Engineer: The target is acyl carrier protein from Paenibacillus: MIADMNAIDEKVSRIVGKVLQHKHPIAMDQVLYPYGLDSMKIIELIVQLEDQFNILLDDNELYFENFSNKRDIIARVKRKLYGQPY

The starting design is a 92-residue minibinder: PSRRRLSEREQREVLNRFFQRMYNILRPFVRLQLRGREVSEEEVLRAMRKVERIEEEAIEGGDEEVSEIIREHAEQYKRFLEELLEEVERRQ

Predicted starting complex, target first:
């Protein structure tokens, strides 16, 4: 493993909290839309994830439902870091 | 006359295609902002025209429910681009 698995979870959580401007922890399976996630914030999130992890999310990863909760977002980041296809 | 009603799967396909196209149009501008780089007025205007054209196309291909969702999200994308355009013009 090139990166610590817990470190990835923590880093994604920090990015999500920053994009949503939400001070308190959000549960891993919690749907993010009630916390202010909209389609523009998903684009902000995508750009920050790409920059922070040095990855590129391509067209087949840009489905709105892929970013509905932290668990799914983390899974996508890990998949790109380890090179597994969807 | 009314438009053809789409199945739930067809609705998701239309929406996903619309969002994918919007993400690809807007991502470069968001990236430039995050990195503190200037945005071209000409590129913002071109992006605005693309968003408007794709919105119109998606509404023509969708049912009433899909069209309402597309209009709501397209307003968010256009407002983002409008704010960028205002900032660029203010700096000139």
């Amino acid at each position: 493993m090139i990166a610590d698995m817990n470190a990835i979870d923590e880093k994604v959580s920090r990015i999500v909290g920053k994009v949503l401007q939400h001070k308190h922890p959000i549960a891993m399976d919690q749907v993010l839309y009630p916390y202010g996630l909209d389609s523009m914030k998903i684009i902000e999130l995508i750009v920050q994830l790409e920059d922070q992890f040095n990855i590129l999310l391509d067209d087949n990863e840009l489905y709105f439902e892929n970013f509905s909760n932290k668990r799914d977002i983390i899974a996508r980041v890990k998949r790109k870091l380890y090179g597994q296809p969807y | 006359p009314s438009r053809r009603r789409l199945s739930e799967r067809e609705q998701r396909e239309v929406l996903n295609r619309f969002f994918q196209r919007m993400y690809n149009i807007l991502r470069p501008f968001v990236r430039l902002q995050l990195r503190g780089r200037e945005v071209s007025e000409e590129e913002v205007l071109r992006a605005m025209r693309k968003v408007e054209r794709i919105e119109e196309e998606a509404i023509e291909g969708g049912d009433e429910e899909v069209s309402e969702i597309i209009r709501e999200h397209a307003e968010q994308y256009k407002r983002f681009l409008e704010e960028l355009l205002e900032e660029v013009e203010r700096r000139q």

Where do they meet?

Analyst: The binder's first helix lies across the target's nonpolar Ile42, Ile43, Ile46, Val47, Leu62 and Phe64, bordered by acidic Glu50, Asp51 and Asp59. Its third helix meets the target's Asp38, Ser39 and Met40. All structures and binding effects here come from computation, not measurement.

Engineer: Is replacing the binder's Phe80 with Tyr good or bad for binding?

Analyst: Neither, by prediction. Both rings rest against the target's Met40 from the third helix, and the added hydroxyl finds no partner. The starting design remains the parent, the best so far, on which the next variant is built.

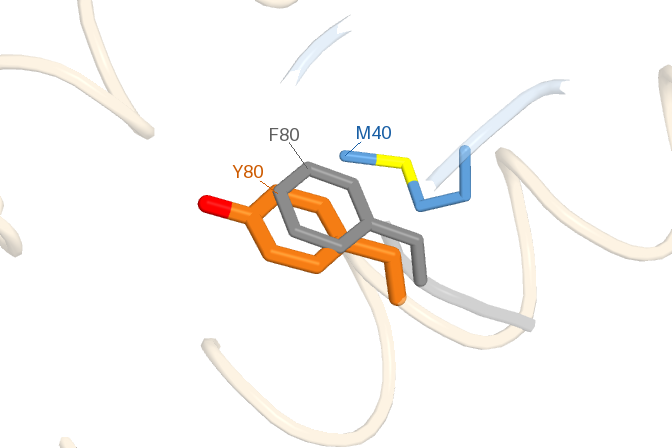
Phe80 to Tyr beside Met40, with the old side chain gray, the new one orange and target residues blue. Each close-up shows one of several predicted models, with close polar atoms joined by dashes; the description keeps to bonds found in a majority of the models.

Engineer: Is the interaction likely to be reinforced by Leu34 to Ile?

Analyst: Yes, likely reinforced. Either first-helix side chain touches the target's Val47 and Gln48. Elsewhere, the binder's Phe19 gains contact with the target's Leu62, while its Arg31 loses a salt bridge to Glu50. These shifts don't clearly explain the gain. This variant becomes the parent.

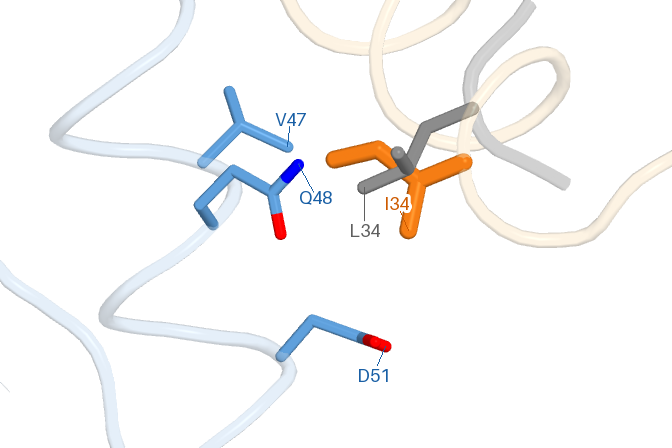
Leu34 to Ile, with the target's Val47, Gln48 and Asp51.

Engineer: With His73 to Met, does the binder become less sticky toward the target?

Analyst: No, it is predicted to become stickier. This third-helix position keeps touching the target's Ser39 and Phe64 but gives up its hydrogen bond to Ser39. A flexible, nonpolar chain may fit beside Phe64 better than a polar ring. Met73 is carried forward.

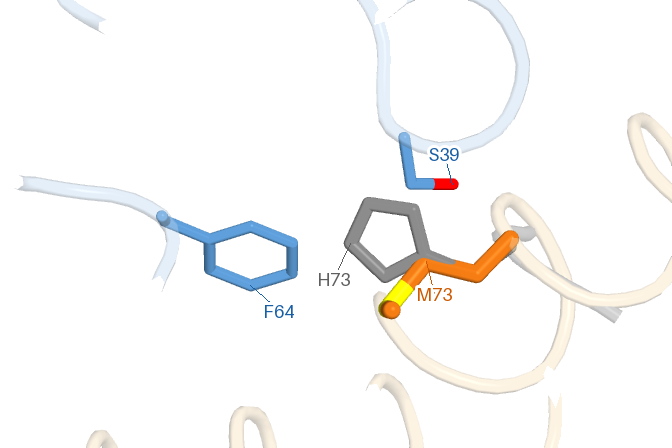
His73 to Met, with the target's Ser39 and Phe64.

Engineer: Does Met73 to Val favour binding or disfavour it?

Analyst: The prediction disfavours it. Valine still meets the target's Ser39 but no longer reaches Phe64, and the binder's Asn16 loses its hydrogen bond to that residue's backbone. Being nonpolar seems insufficient without length, so Met73 stays.

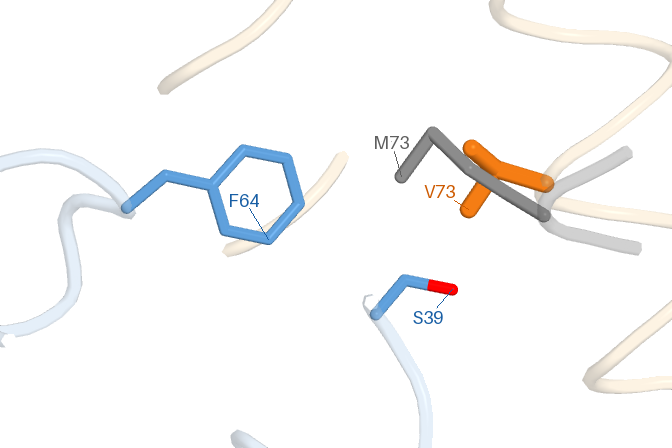
Met73 to Val, with the target's Ser39 and Phe64.

Engineer: Is binding diminished in the Val30 to Ala variant?

Analyst: No, predicted binding is undiminished. Alanine still touches the target's Val47 from the first helix, although the binder's Arg27 loses contact there. Valine's extra bulk appears dispensable, but with no gain the parent stands.

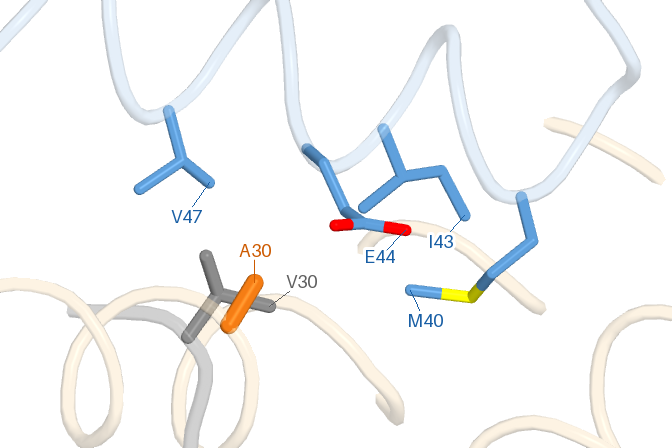
Val30 to Ala, with the target's Met40, Ile43, Glu44 and Val47.

Engineer: Take Leu15 to Ile, Asn16 to Thr, Phe19 to Tyr and Gln76 to Leu together. Good or bad?

Analyst: Bad for predicted binding, so none is kept. Ile15 makes fuller contact with the target's Phe64, but Thr16 loses asparagine's packing and backbone hydrogen bond there. Tyr19 lacks phenylalanine's contacts with the target's Ile42 and Ile46, and Leu76 cannot form glutamine's hydrogen bonds to Ser39. No single replacement can be blamed.

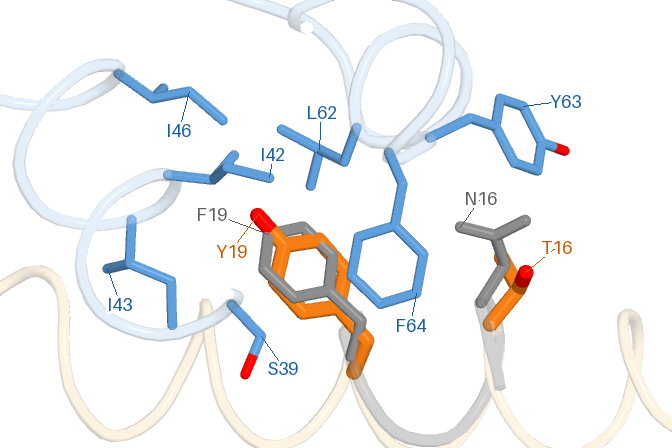
Phe19 to Tyr and Asn16 to Thr, with target residues including Ile42, Ile46, Tyr63 and Phe64.

Engineer: Is Leu26 to Glu likely to reinforce the interaction?

Analyst: No, it is likely left as is, and Leu26 stays. Both first-helix side chains lie against the target's Met40 and Ile43. Glutamate's carbon stem may supply that contact while its charge faces water.

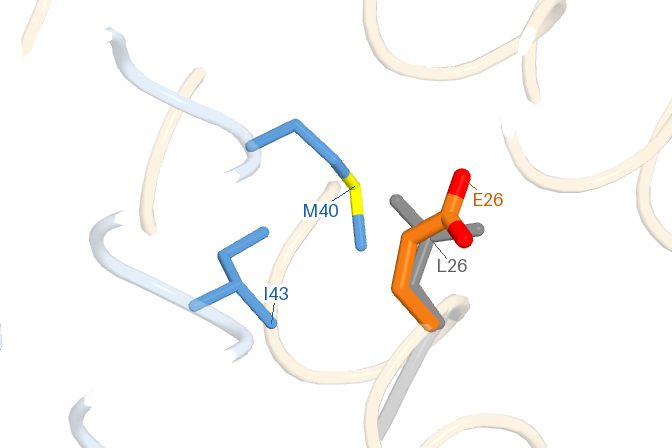
Leu26 to Glu, with the target's Met40 and Ile43.

Engineer: Does Phe19 to Arg make the binder less sticky?

Analyst: Yes, less sticky in the model. From the first helix, phenylalanine nestles among the target's Ser39, Ile42, Ile43, Ile46, Leu62 and Phe64, whereas arginine keeps only Phe64. This largely nonpolar hollow probably suits a ring far better than a charged chain. Phe19 is retained.

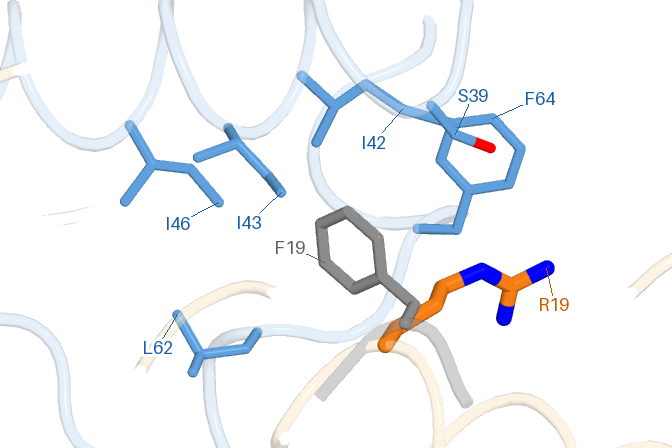
Phe19 to Arg, with the target's Ser39, Ile42, Ile43, Ile46, Leu62 and Phe64.

Engineer: Does Met73 to Glu favour binding or disfavour it?

Analyst: It disfavours computed binding. Glutamate hydrogen-bonds to the target's Ser39 but loses Phe64, and the binder's Gln76 and Tyr77 each lose a hydrogen bond to Ser39. As with valine, losing Phe64 may be part of the cost. The parent keeps methionine.

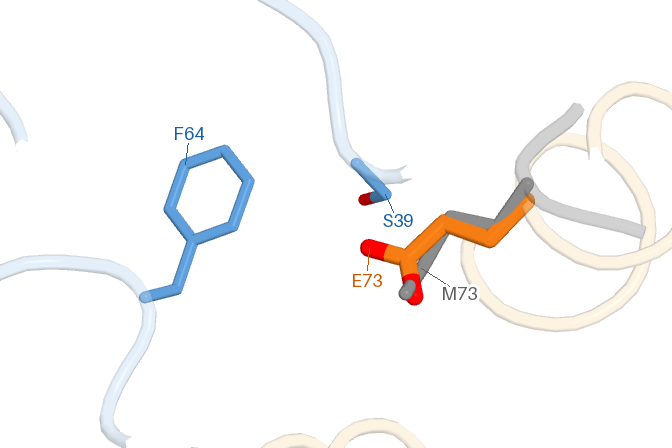
Met73 to Glu, with the target's Ser39 and Phe64.

Engineer: Is binding diminished by Phe19 to Val?

Analyst: Yes, it is expected to be diminished. Like arginine, valine holds only the target's Phe64, and the binder's Asn16 again loses its bond to that backbone. Valine is uncharged, so filling the hollow seems to matter as well as matching its chemistry. The parent is unchanged.

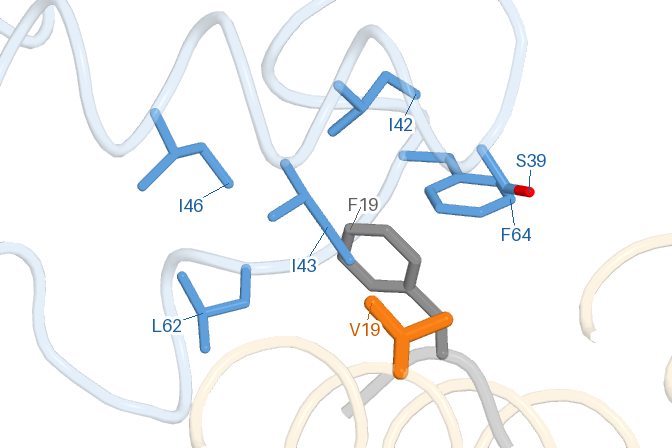
Phe19 to Val, with the target's Ser39, Ile42, Ile43, Ile46, Leu62 and Phe64.

Engineer: Good or bad for binding: Leu26 to Ile?

Analyst: Neither, the model suggests. Moving the side chain's branch preserves contact with the target's Met40 and Ile43. The binder's Gln76 picks up a hydrogen bond to the Met40 backbone without evident benefit, and leucine remains.

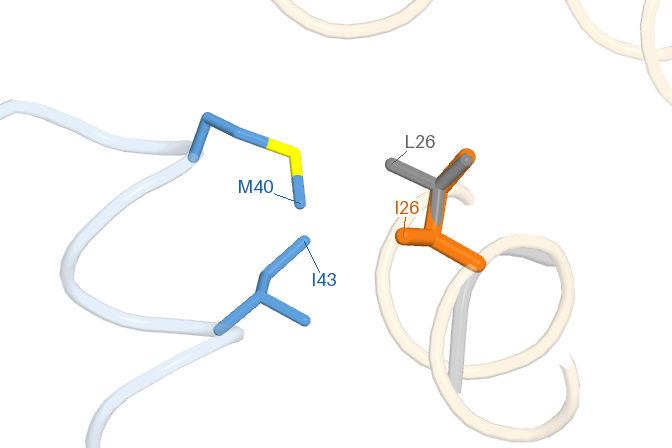
Leu26 to Ile, with the target's Met40 and Ile43.

Engineer: Is the interaction likely to be reinforced by Tyr77 to Ile?

Analyst: No, likely left as is. On the third helix, isoleucine preserves tyrosine's packing against the target's Met40 and Ile43 but drops its contact and hydrogen bond with Ser39. That bond appears optional, though the parent keeps Tyr77.

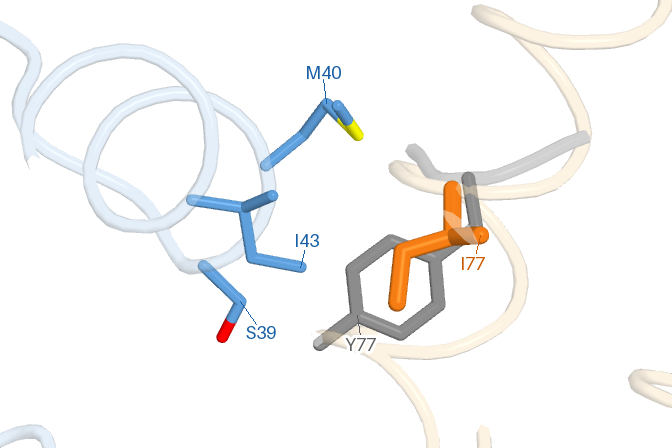
Tyr77 to Ile, with the target's Ser39, Met40 and Ile43.

Engineer: With Tyr23 to Asn, does the binder become less sticky?

Analyst: Yes, less sticky by prediction. This first-helix tyrosine covers the target's Ile43, Ile46, Val47 and Leu62 and hydrogen-bonds to Glu50, while asparagine touches only Ile43. A ring tipped with a hydroxyl plausibly suits a nonpolar patch with an acidic edge. Tyr23 stays.

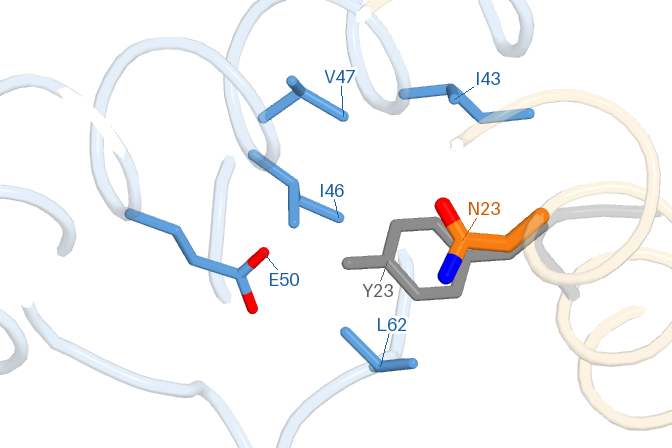
Tyr23 to Asn, with the target's Ile43, Ile46, Val47, Glu50 and Leu62.

Engineer: Does Leu15 to Met favour binding or disfavour it?

Analyst: Neither, it seems from the prediction. Both merely graze the target's Phe64 from the first helix, so methionine's longer chain adds no real contact. The replacement is not adopted.

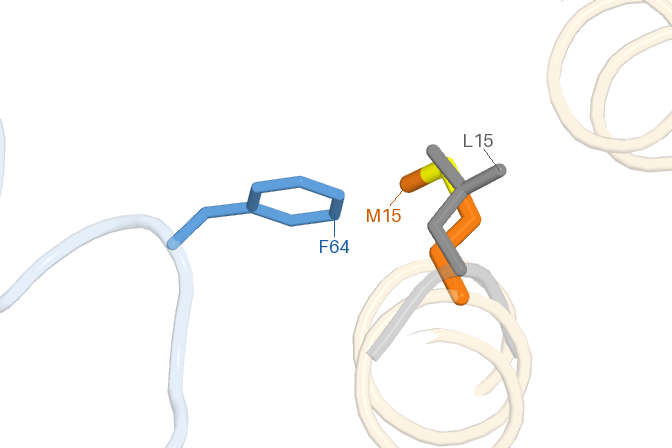
Leu15 to Met, with the target's Phe64.

Engineer: Is binding diminished in the variant combining Arg12 to Leu, Gln20 to Ile, Asn24 to His and Gln76 to Ala?

Analyst: No, predicted binding is enhanced. On the first helix, Ile20 trades glutamine's hydrogen bond to the target's Leu62 backbone for broader packing across Asp59, Leu62 and Tyr63. His24 hydrogen-bonds to the target's Asp59 and Leu12 brushes Phe64, where neither predecessor had a steady contact. Ala76 gives up the target's Asp38 and Ser39 and only skims Met40. The credit belongs to the set, and all four enter the parent.

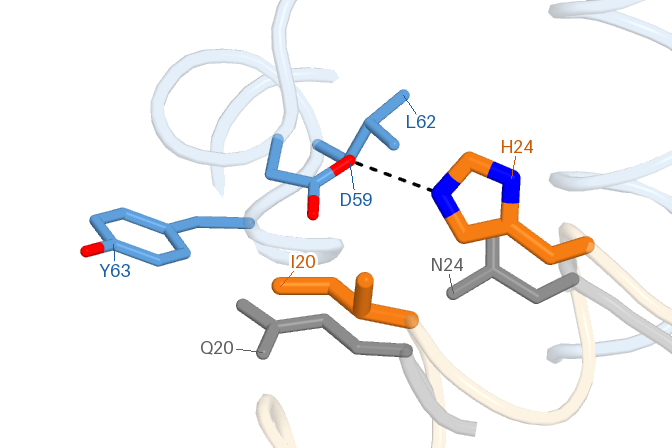
Gln20 to Ile and Asn24 to His, with the target's Asp59, Leu62 and Tyr63.

Engineer: Is Arg35 to Asn good or bad for binding?

Analyst: Neither good nor bad, as modelled. Arginine forms a salt bridge from the first helix to the target's Asp51, and asparagine makes no lasting contact. Exposed charge pairs often add little because water competes for them, which may apply here. Arg35 remains.

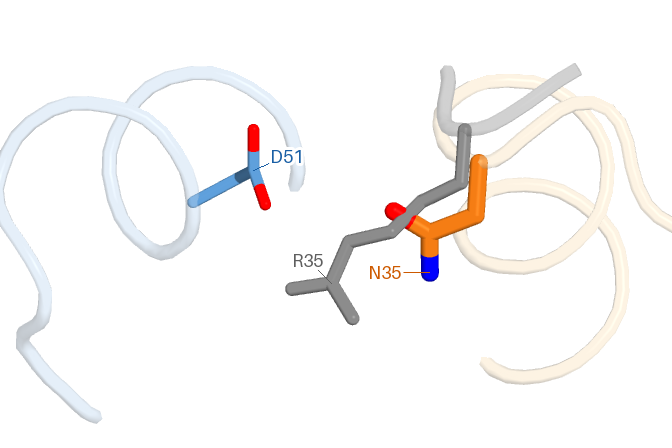
Arg35 to Asn, with the target's Asp51.

Engineer: Is returning Ile20 to Gln likely to reinforce the interaction?

Analyst: No, it is likely left as is. Glutamine keeps contact with the target's Leu62 and exchanges packing against Asp59 and Tyr63 for hydrogen bonds to the Asp59 and Leu62 backbones. Ile20 stays, but the gain from the four replacements apparently doesn't depend on it.

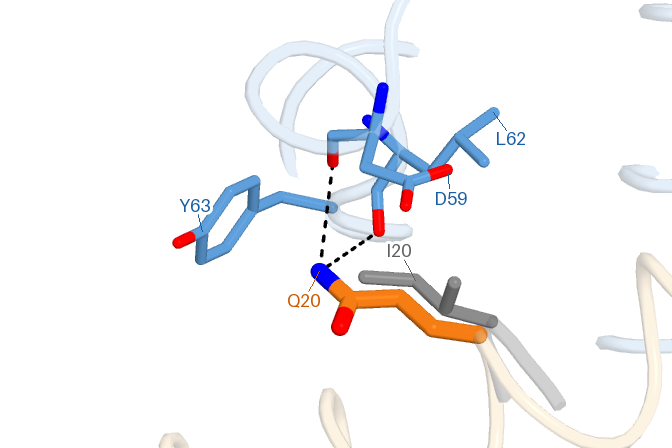
Ile20 to Gln, with the target's Asp59, Leu62 and Tyr63.

Engineer: Does Leu26 to Phe make the binder less sticky?

Analyst: No, it is predicted to be equally sticky, so the parent stands. The ring meets the target's Met40 and Ile43, as leucine, glutamate and isoleucine do. This position seems tolerant of both size and charge.

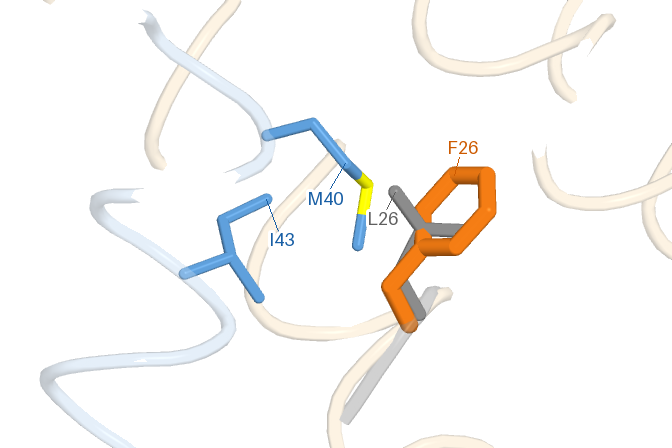
Leu26 to Phe, with the target's Met40 and Ile43.

Engineer: Which design is best overall?

Analyst: The one carrying Leu12, Ile20, His24, Ile34, Met73 and Ala76. It is predicted to bind far better than the start, with a confidently modelled interface. Its sequence is: PSRRRLSEREQLEVLNRFFIRMYHILRPFVRLQIRGREVSEEEVLRAMRKVERIEEEAIEGGDEEVSEIIREMAEAYKRFLEELLEEVERRQ

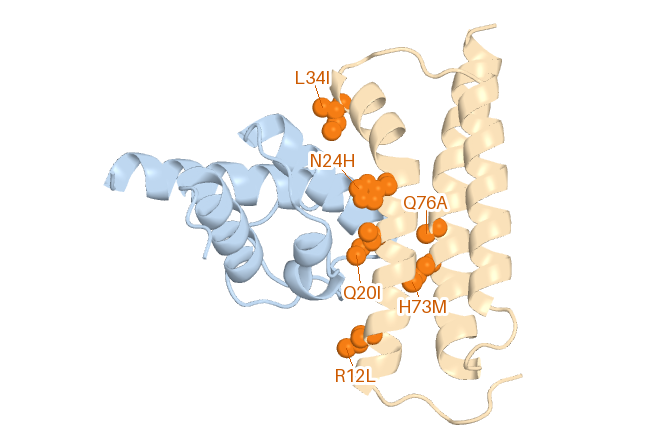
The final complex, with the target pale blue, the binder pale orange and side chains that differ from the start as orange spheres.

Engineer: What does this target want from a binder?

Analyst: The predictions favour two aromatic anchors on the binder's first helix: Phe19, filling the hollow around the target's Ile42, Ile43, Ile46, Leu62 and Phe64, and Tyr23, spanning nonpolar surface to reach Glu50. They also favour long, nonpolar methionine at binder position 73, near the target's Ser39 and Phe64, and isoleucine at 34, against Val47 and Gln48. The binder's Leu12, Ile20, His24 and Ala76 help as a group, though glutamine serves equally at 20.

Binder positions 15, 26, 30, 35, 77 and 80 tolerate the single replacements tried. What the predictions argue against is shrinking either anchor, putting a charge at 19, or using a short or acidic side chain at 73.